# Design review: a two-helix minibinder against FlgF

The binder covers a mostly helical surface of FlgF, a flagellar basal-body rod protein from Pseudomonadota. Stretches from near both ends of the target chain form this patch, where methionines, other nonpolar side chains and a tyrosine lie among polar residues.

Target sequence: MYSDSLYTGMAGLQAITAQMQAVASNLANAQTAGYEAVQAVTDAQAYSGSNAPVGADAAVETLGPDLKPGPMRQTGDPLNVAIAGDGWLQVQTPSGTALTRNGTLSISAAGLLTDSSGNPILDNNGTPISLPPLTKLQIGEDGTISGIAAGNPGGDAKVYGRIGLVATPSGKLSALGGSLYQAPAGTNLSQSSTASLHQGYINDSNVDPTSAMMEMIDSSRSYQLQTDLMKTQSSTSQDLNNILAQG

Starting binder, 67 residues: MSEELEELIEEHKEYLDRLTELAERYEEAQKRGEDGDDSSKLFKEIVEEAKELLKLMKEMQELMEEQ

All structures and outcomes here are computed predictions, and none has been measured. Each trial makes one or more substitutions in the parent sequence, meaning the best binder so far, and is compared with it.

## 1. The N-terminal residue

With p.Met1Leu, the binder is predicted to bind far more tightly. Leucine, like methionine, rests against target Met230 and Lys231, but its backbone also hydrogen-bonds to target Ser234. The pose shifts, and binder His12 and Leu16 gain contacts. A branched side chain may seat the terminus better. Leu1 is carried forward.

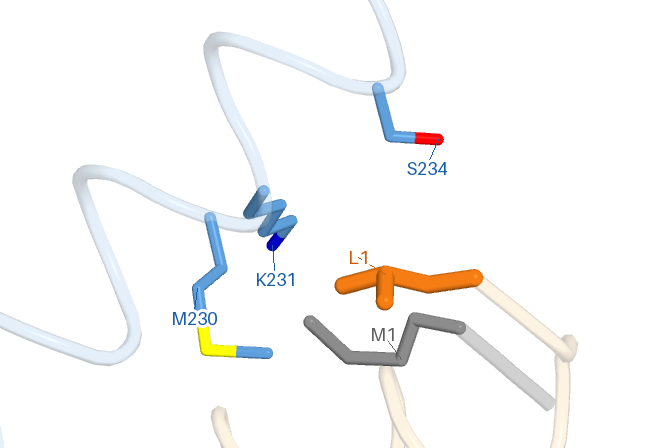
The p.Met1Leu site, with the old side chain gray, the new one orange, and target Met230, Lys231 and Ser234 blue. Here and below, any dashes link polar atoms that lie close in one sampled model; a bond that most other predictions lack is treated as absent in the text.

## 2. The terminus and both helices

Together, p.Leu1Ala, p.Leu19Glu and p.Leu53Phe underperform in silico. Binder Ala1 loses the terminal contacts, and the salt bridge from binder Glu10 to target Lys231 disappears. Binder Glu19 and Phe53 both reach target Ser220, apparently without compensating. No single substitution can be blamed.

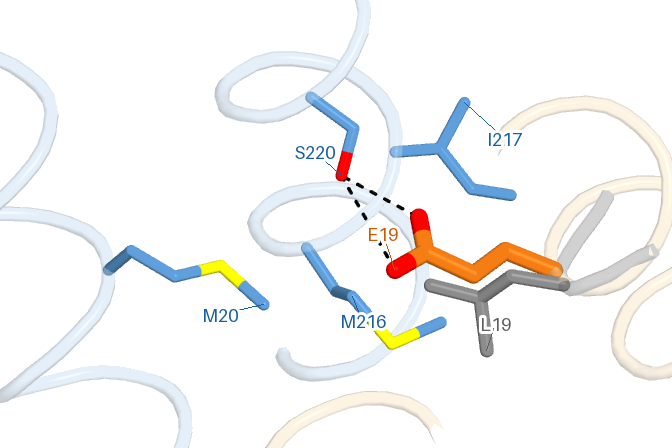
The p.Leu19Glu site with target Met20, Met216, Ile217 and Ser220.

## 3. Arginine at the terminus

The calculation disfavors p.Leu1Arg. Arginine keeps none of leucine's contacts with target Met230, Lys231 and Ser234. Its positive charge probably suits neither the nonpolar methionine nor the neighboring lysine.

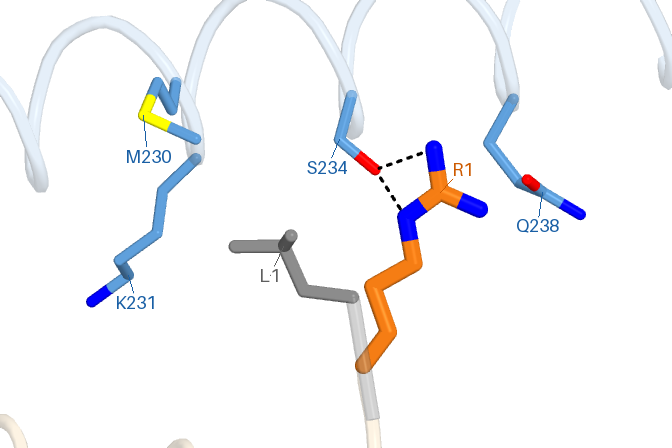
Target Met230, Lys231, Ser234 and Gln238 around p.Leu1Arg.

## 4. Late in the second helix

The substitution p.Met60Ile is predicted to be harmless, with no gain, and is not kept. Either side chain lies against target Tyr223. Binder His12 loses its hydrogen bond to target Ser220 at no evident cost.

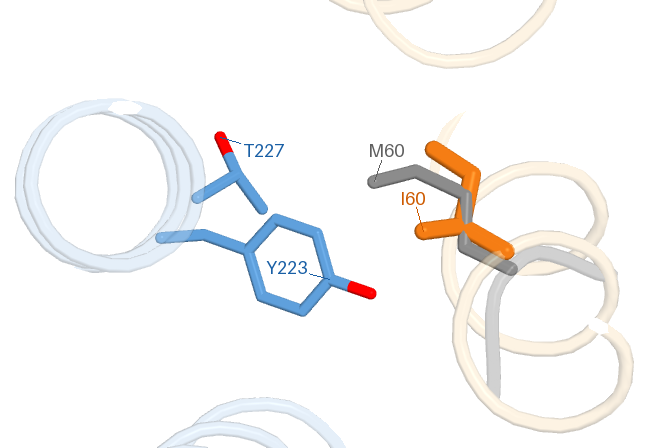
The p.Met60Ile site beside target Tyr223 and Thr227.

## 5. The middle of the second helix

Introducing p.Leu54Val gives a better predicted binder. Valine meets target Met20 and Gln21 just as leucine does, while binder Gln61 loses a hydrogen bond to target Thr17, so the contacts do not explain the gain. Val54 joins the parent sequence.

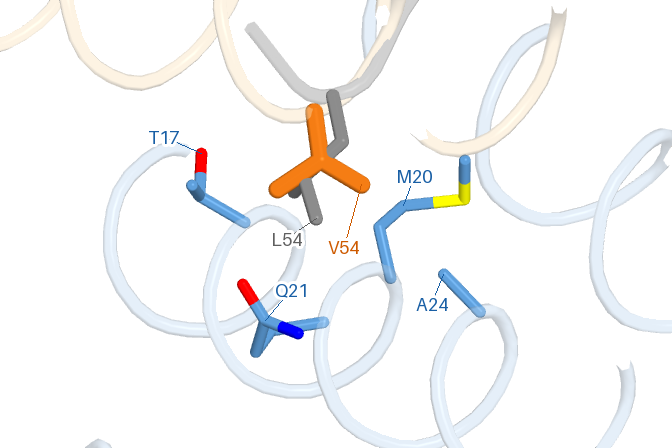
Target Thr17, Met20, Gln21 and Ala24 around p.Leu54Val.

## 6. Proline and branched side chains

The combination of p.Ala23Pro, p.Leu53Ile and p.Gln61Val is predicted to bind more weakly. Each new side chain touches the target, but binder Leu16 parts from target Ile217, and binder Ala50 from target Met216. Proline may distort the first helix, though its effect is not isolated.

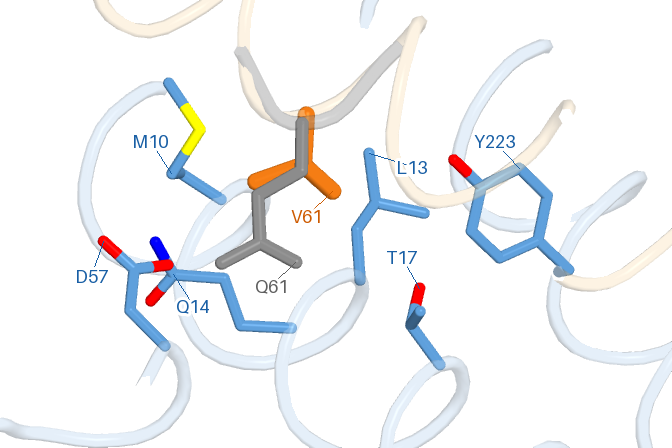
The p.Gln61Val site with target Met10, Leu13, Gln14, Thr17 and Tyr223.

## 7. The second residue

On its own, p.Ser2Met is predicted to be very harmful. Serine has no stable target contact, and methionine only grazes target Ser234. Meanwhile binder Leu1 loses its hold on target Met230, Lys231 and Ser234, suggesting that the larger neighbor dislodges the terminus.

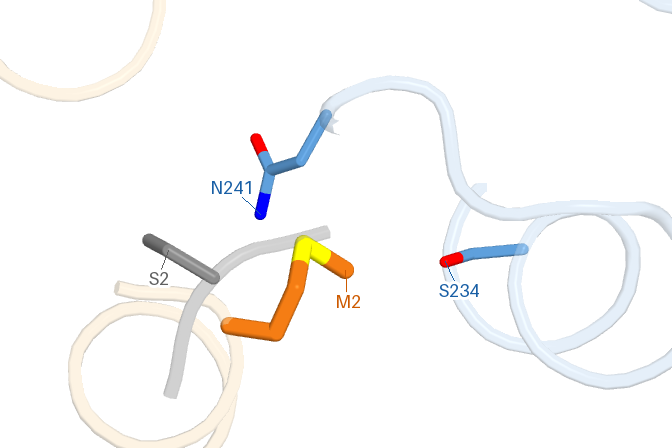
The p.Ser2Met site with target Ser234 and Asn241.

## 8. Histidine in the first helix

Predicted binding is about the same with p.His12Gln. Histidine lies against target Ser220, Tyr223 and Gln224, whereas glutamine retains Tyr223 and hydrogen-bonds to the Ser220 backbone. The trade looks even, and the binder keeps His12.

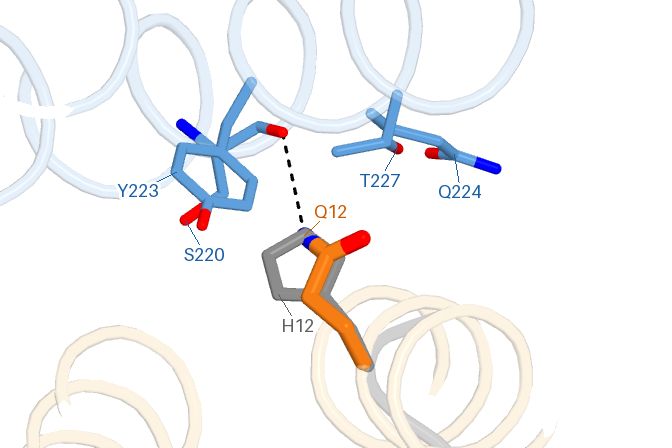
Target Ser220, Tyr223, Gln224 and Thr227 around p.His12Gln.

## 9. Isoleucine at the terminus

The calculation is indifferent to p.Leu1Ile. Isoleucine gives up target Met230 but preserves the Lys231 contact and the backbone hydrogen bond to Ser234. Either branched aliphatic residue seems able to seat the terminus, and binder Leu1 stays.

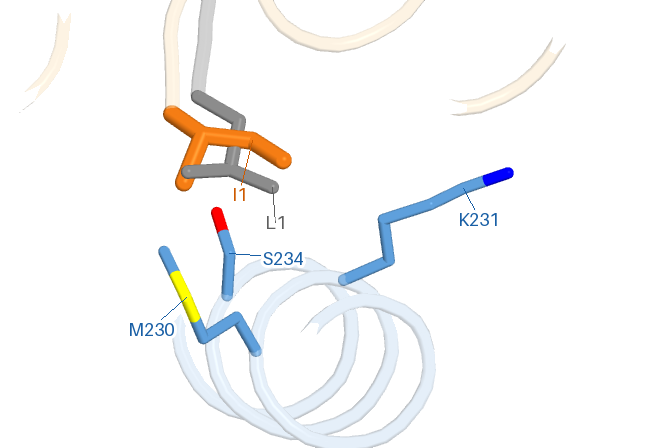
The p.Leu1Ile site beside target Met230, Lys231 and Ser234.

## 10. The terminus and two glutamates

Combining p.Leu1His, p.Glu10Asp and p.Glu27Ser yields a poorer predicted binder. None of the new residues holds a stable target contact, so both the terminal anchor and the salt bridge to target Lys231 vanish. Aspartate may be too short to reach, but the individual effects cannot be separated.

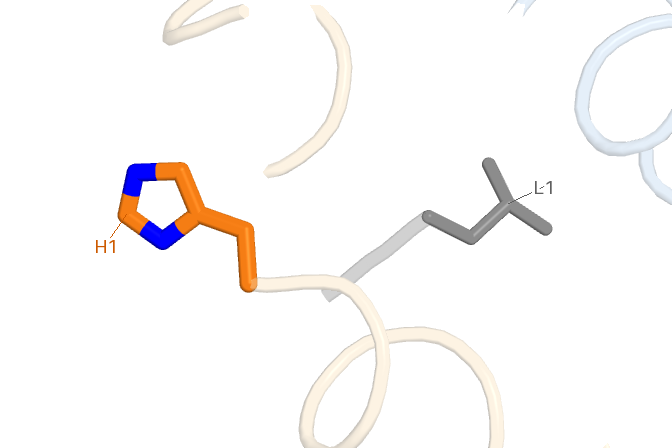
The p.Leu1His site, with the old binder laid onto the new pose and no target residue near enough to draw.

## 11. Tyrosine in the first helix

A binder carrying p.Tyr26Arg roughly matches the parent sequence in silico and does not replace it. Both residues lean on target Met213, with arginine's hydrocarbon stem plausibly standing in for the ring.

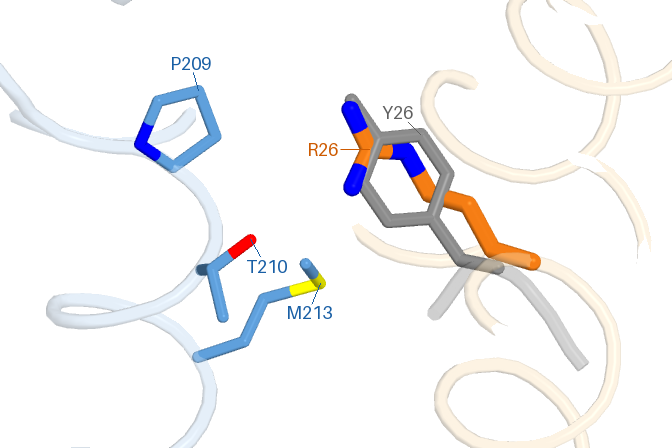
Target Pro209, Thr210 and Met213 around p.Tyr26Arg.

## 12. Charge reversal near the C-terminus

The substitution p.Glu65Arg is predicted to be neutral and is set aside. A hydrogen bond to target Gln14 gives way to glancing contacts with target Met10, Gln14 and Asp57. This peripheral position appears to contribute little with either charge.

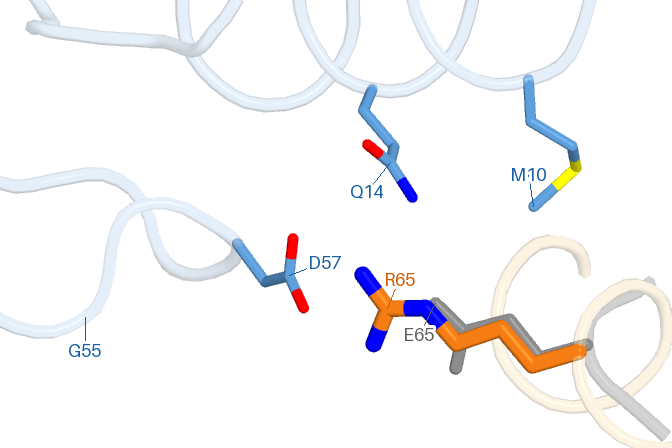
The p.Glu65Arg site with target Met10, Gln14, Gly55 and Asp57.

## 13. A ring in the first helix

With p.Leu19Tyr, predicted binding hardly changes. Leucine touches target Met216, and tyrosine adds target Leu27, Met213 and Ile217, although binder Ala50 loses its own contact with that Met216. Broader coverage brings no clear benefit, so the parent sequence stands.

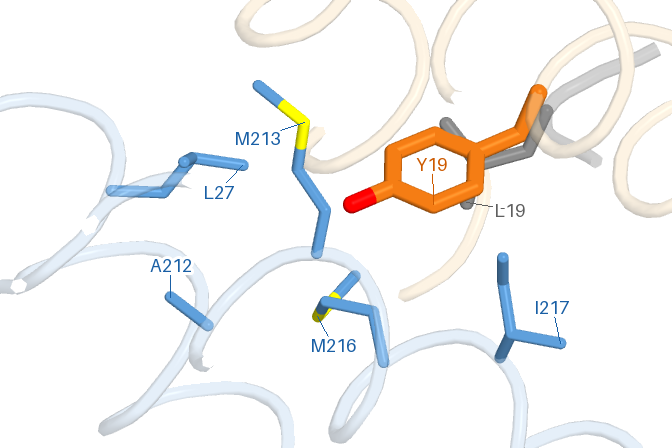
Target Leu27, Ala212, Met213, Met216 and Ile217 around p.Leu19Tyr.

## 14. Late in the first helix

The calculation neither favors nor disfavors p.Glu27His. Glutamate brushes target Thr210 and Met214, and histidine brushes only Thr210, so little seems to be at stake. Binder Glu27 remains.

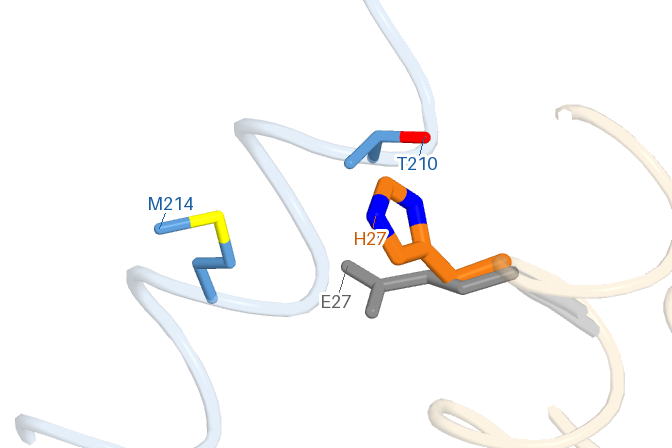
The p.Glu27His site beside target Thr210 and Met214.

## 15. Two phenylalanines and a threonine

Jointly, p.Leu19Phe, p.Lys51Phe and p.Met57Thr are predicted to be helpful. Binder Phe19 extends from target Met216 to Met213 and Ile217. Binder Phe51 covers target Ala24 and Ala28, where lysine only skims Ala28. Binder Thr57 gives up target Ile16 but adds a hydrogen bond to target Thr17 and a backbone hydrogen bond to target Tyr223.

Added nonpolar coverage and polar pairing may outweigh the loss of binder Glu10's salt bridge to target Lys231. No substitution earns the credit alone, and all three are carried forward.

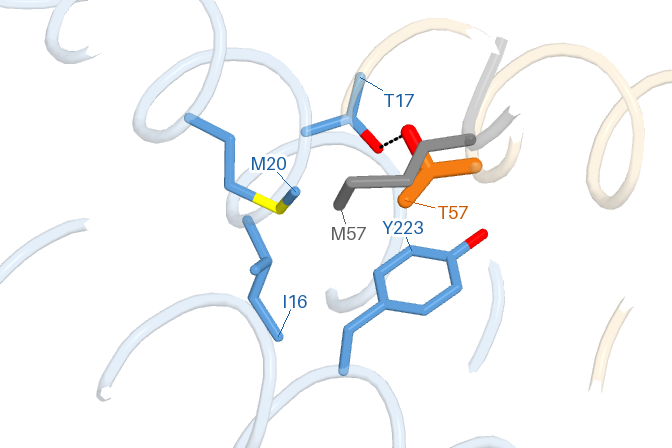
The p.Met57Thr site with target Ile16, Thr17, Met20 and Tyr223.

## 16. A ring in the second helix

Adding p.Val47Tyr leaves predicted affinity about level. Tyrosine sits on target Leu27 and Ala28 as valine does, suggesting room for bulk but no reward for it. The parent sequence retains Val47.

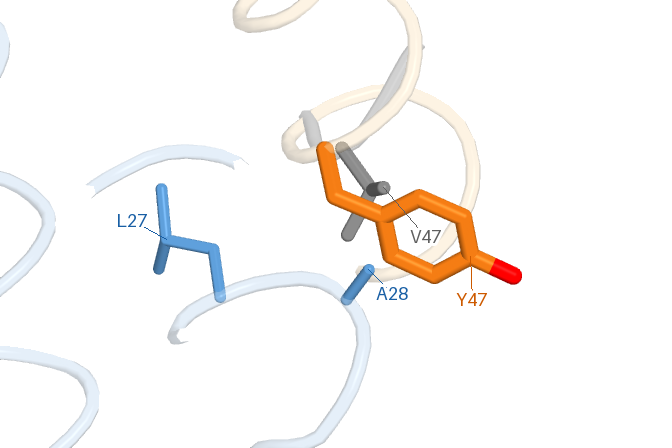
Target Leu27 and Ala28 beside p.Val47Tyr.

## 17. Size changes on both helices

The set p.Tyr26Ala, p.Val47Ile and p.Ala50Val is strongly disfavored by the calculation. In the parent sequence, these positions meet target Met213, Leu27 with Ala28, and Ala24, respectively. The variant cannot be placed reliably on the target, so new contacts offer no explanation. Lost packing at binder position 26 or crowding at 50 is possible but unproven.

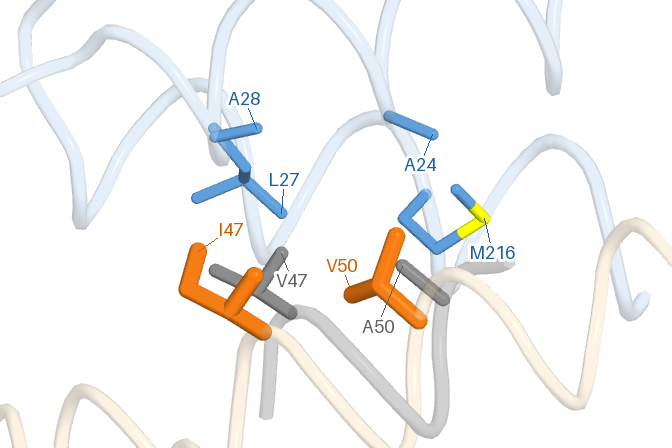
The p.Ala50Val and p.Val47Ile sites with target Ala24, Leu27, Ala28 and Met216.

## 18. Tryptophan in the second helix

With p.Leu53Trp, the binder underperforms in silico. Tryptophan keeps leucine's contact with target Met216 and adds Met20 and Ser220. However, the hydrogen bonds from binder Thr57 to target Thr17 and from binder Gln61 to target Tyr223 disappear. The large ring may displace this part of the helix.

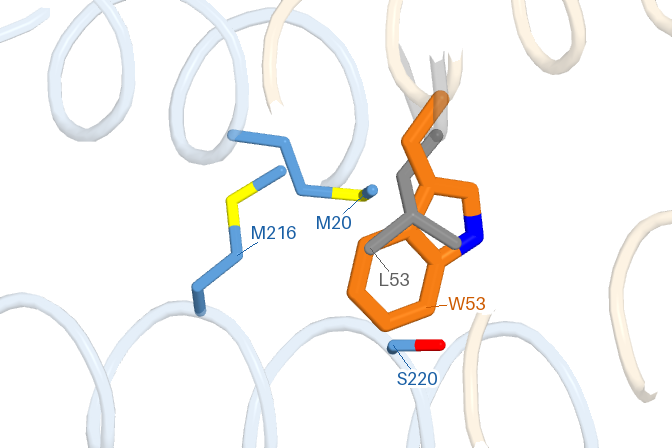
Target Met20, Met216 and Ser220 around p.Leu53Trp.

## The resulting design

The best design comes from trial 15 and is a far better predicted binder than the start, with a confidently modelled interface. It carries p.Met1Leu, p.Leu19Phe, p.Lys51Phe, p.Leu54Val and p.Met57Thr.

Final sequence: LSEELEELIEEHKEYLDRFTELAERYEEAQKRGEDGDDSSKLFKEIVEEAFELVKLTKEMQELMEEQ

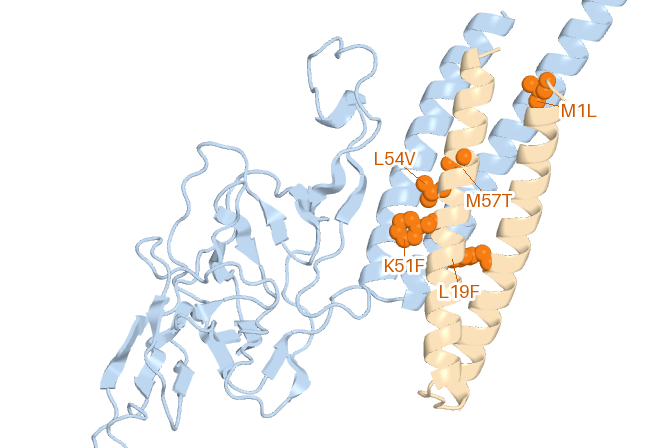
The whole final complex, with the target pale blue, the binder pale orange and side chains that differ from the start as orange spheres.

## What FlgF wants from a binder

The predictions favor leucine or isoleucine at binder position 1, lying against target Lys231 with its backbone bonded to target Ser234. They also favor a largely nonpolar face, with binder Leu16, Phe19, Phe43 and Leu53 covering the patch around target Met213, Met216 and Ile217, and binder Val47, Ala50, Phe51 and Val54 following the target helix from Met20 to Ala28. Polar residues complete the fit: binder His12 and Lys13 meet target Gln224 and Asp228, while binder Thr57 and Gln61 bond to target Thr17 and Tyr223. Among the binder's new residues, Leu1 and Val54 have individual support, whereas Phe19, Phe51 and Thr57 are supported only as a group.

In the binder, the predictions argue against arginine or methionine at position 1, methionine at 2 and tryptophan at 53. Proline at 23, and alanine at 26 combined with larger residues at 47 and 50, are suspect on grouped evidence only. Extra bulk alone is not favored, especially where it costs existing hydrogen bonds.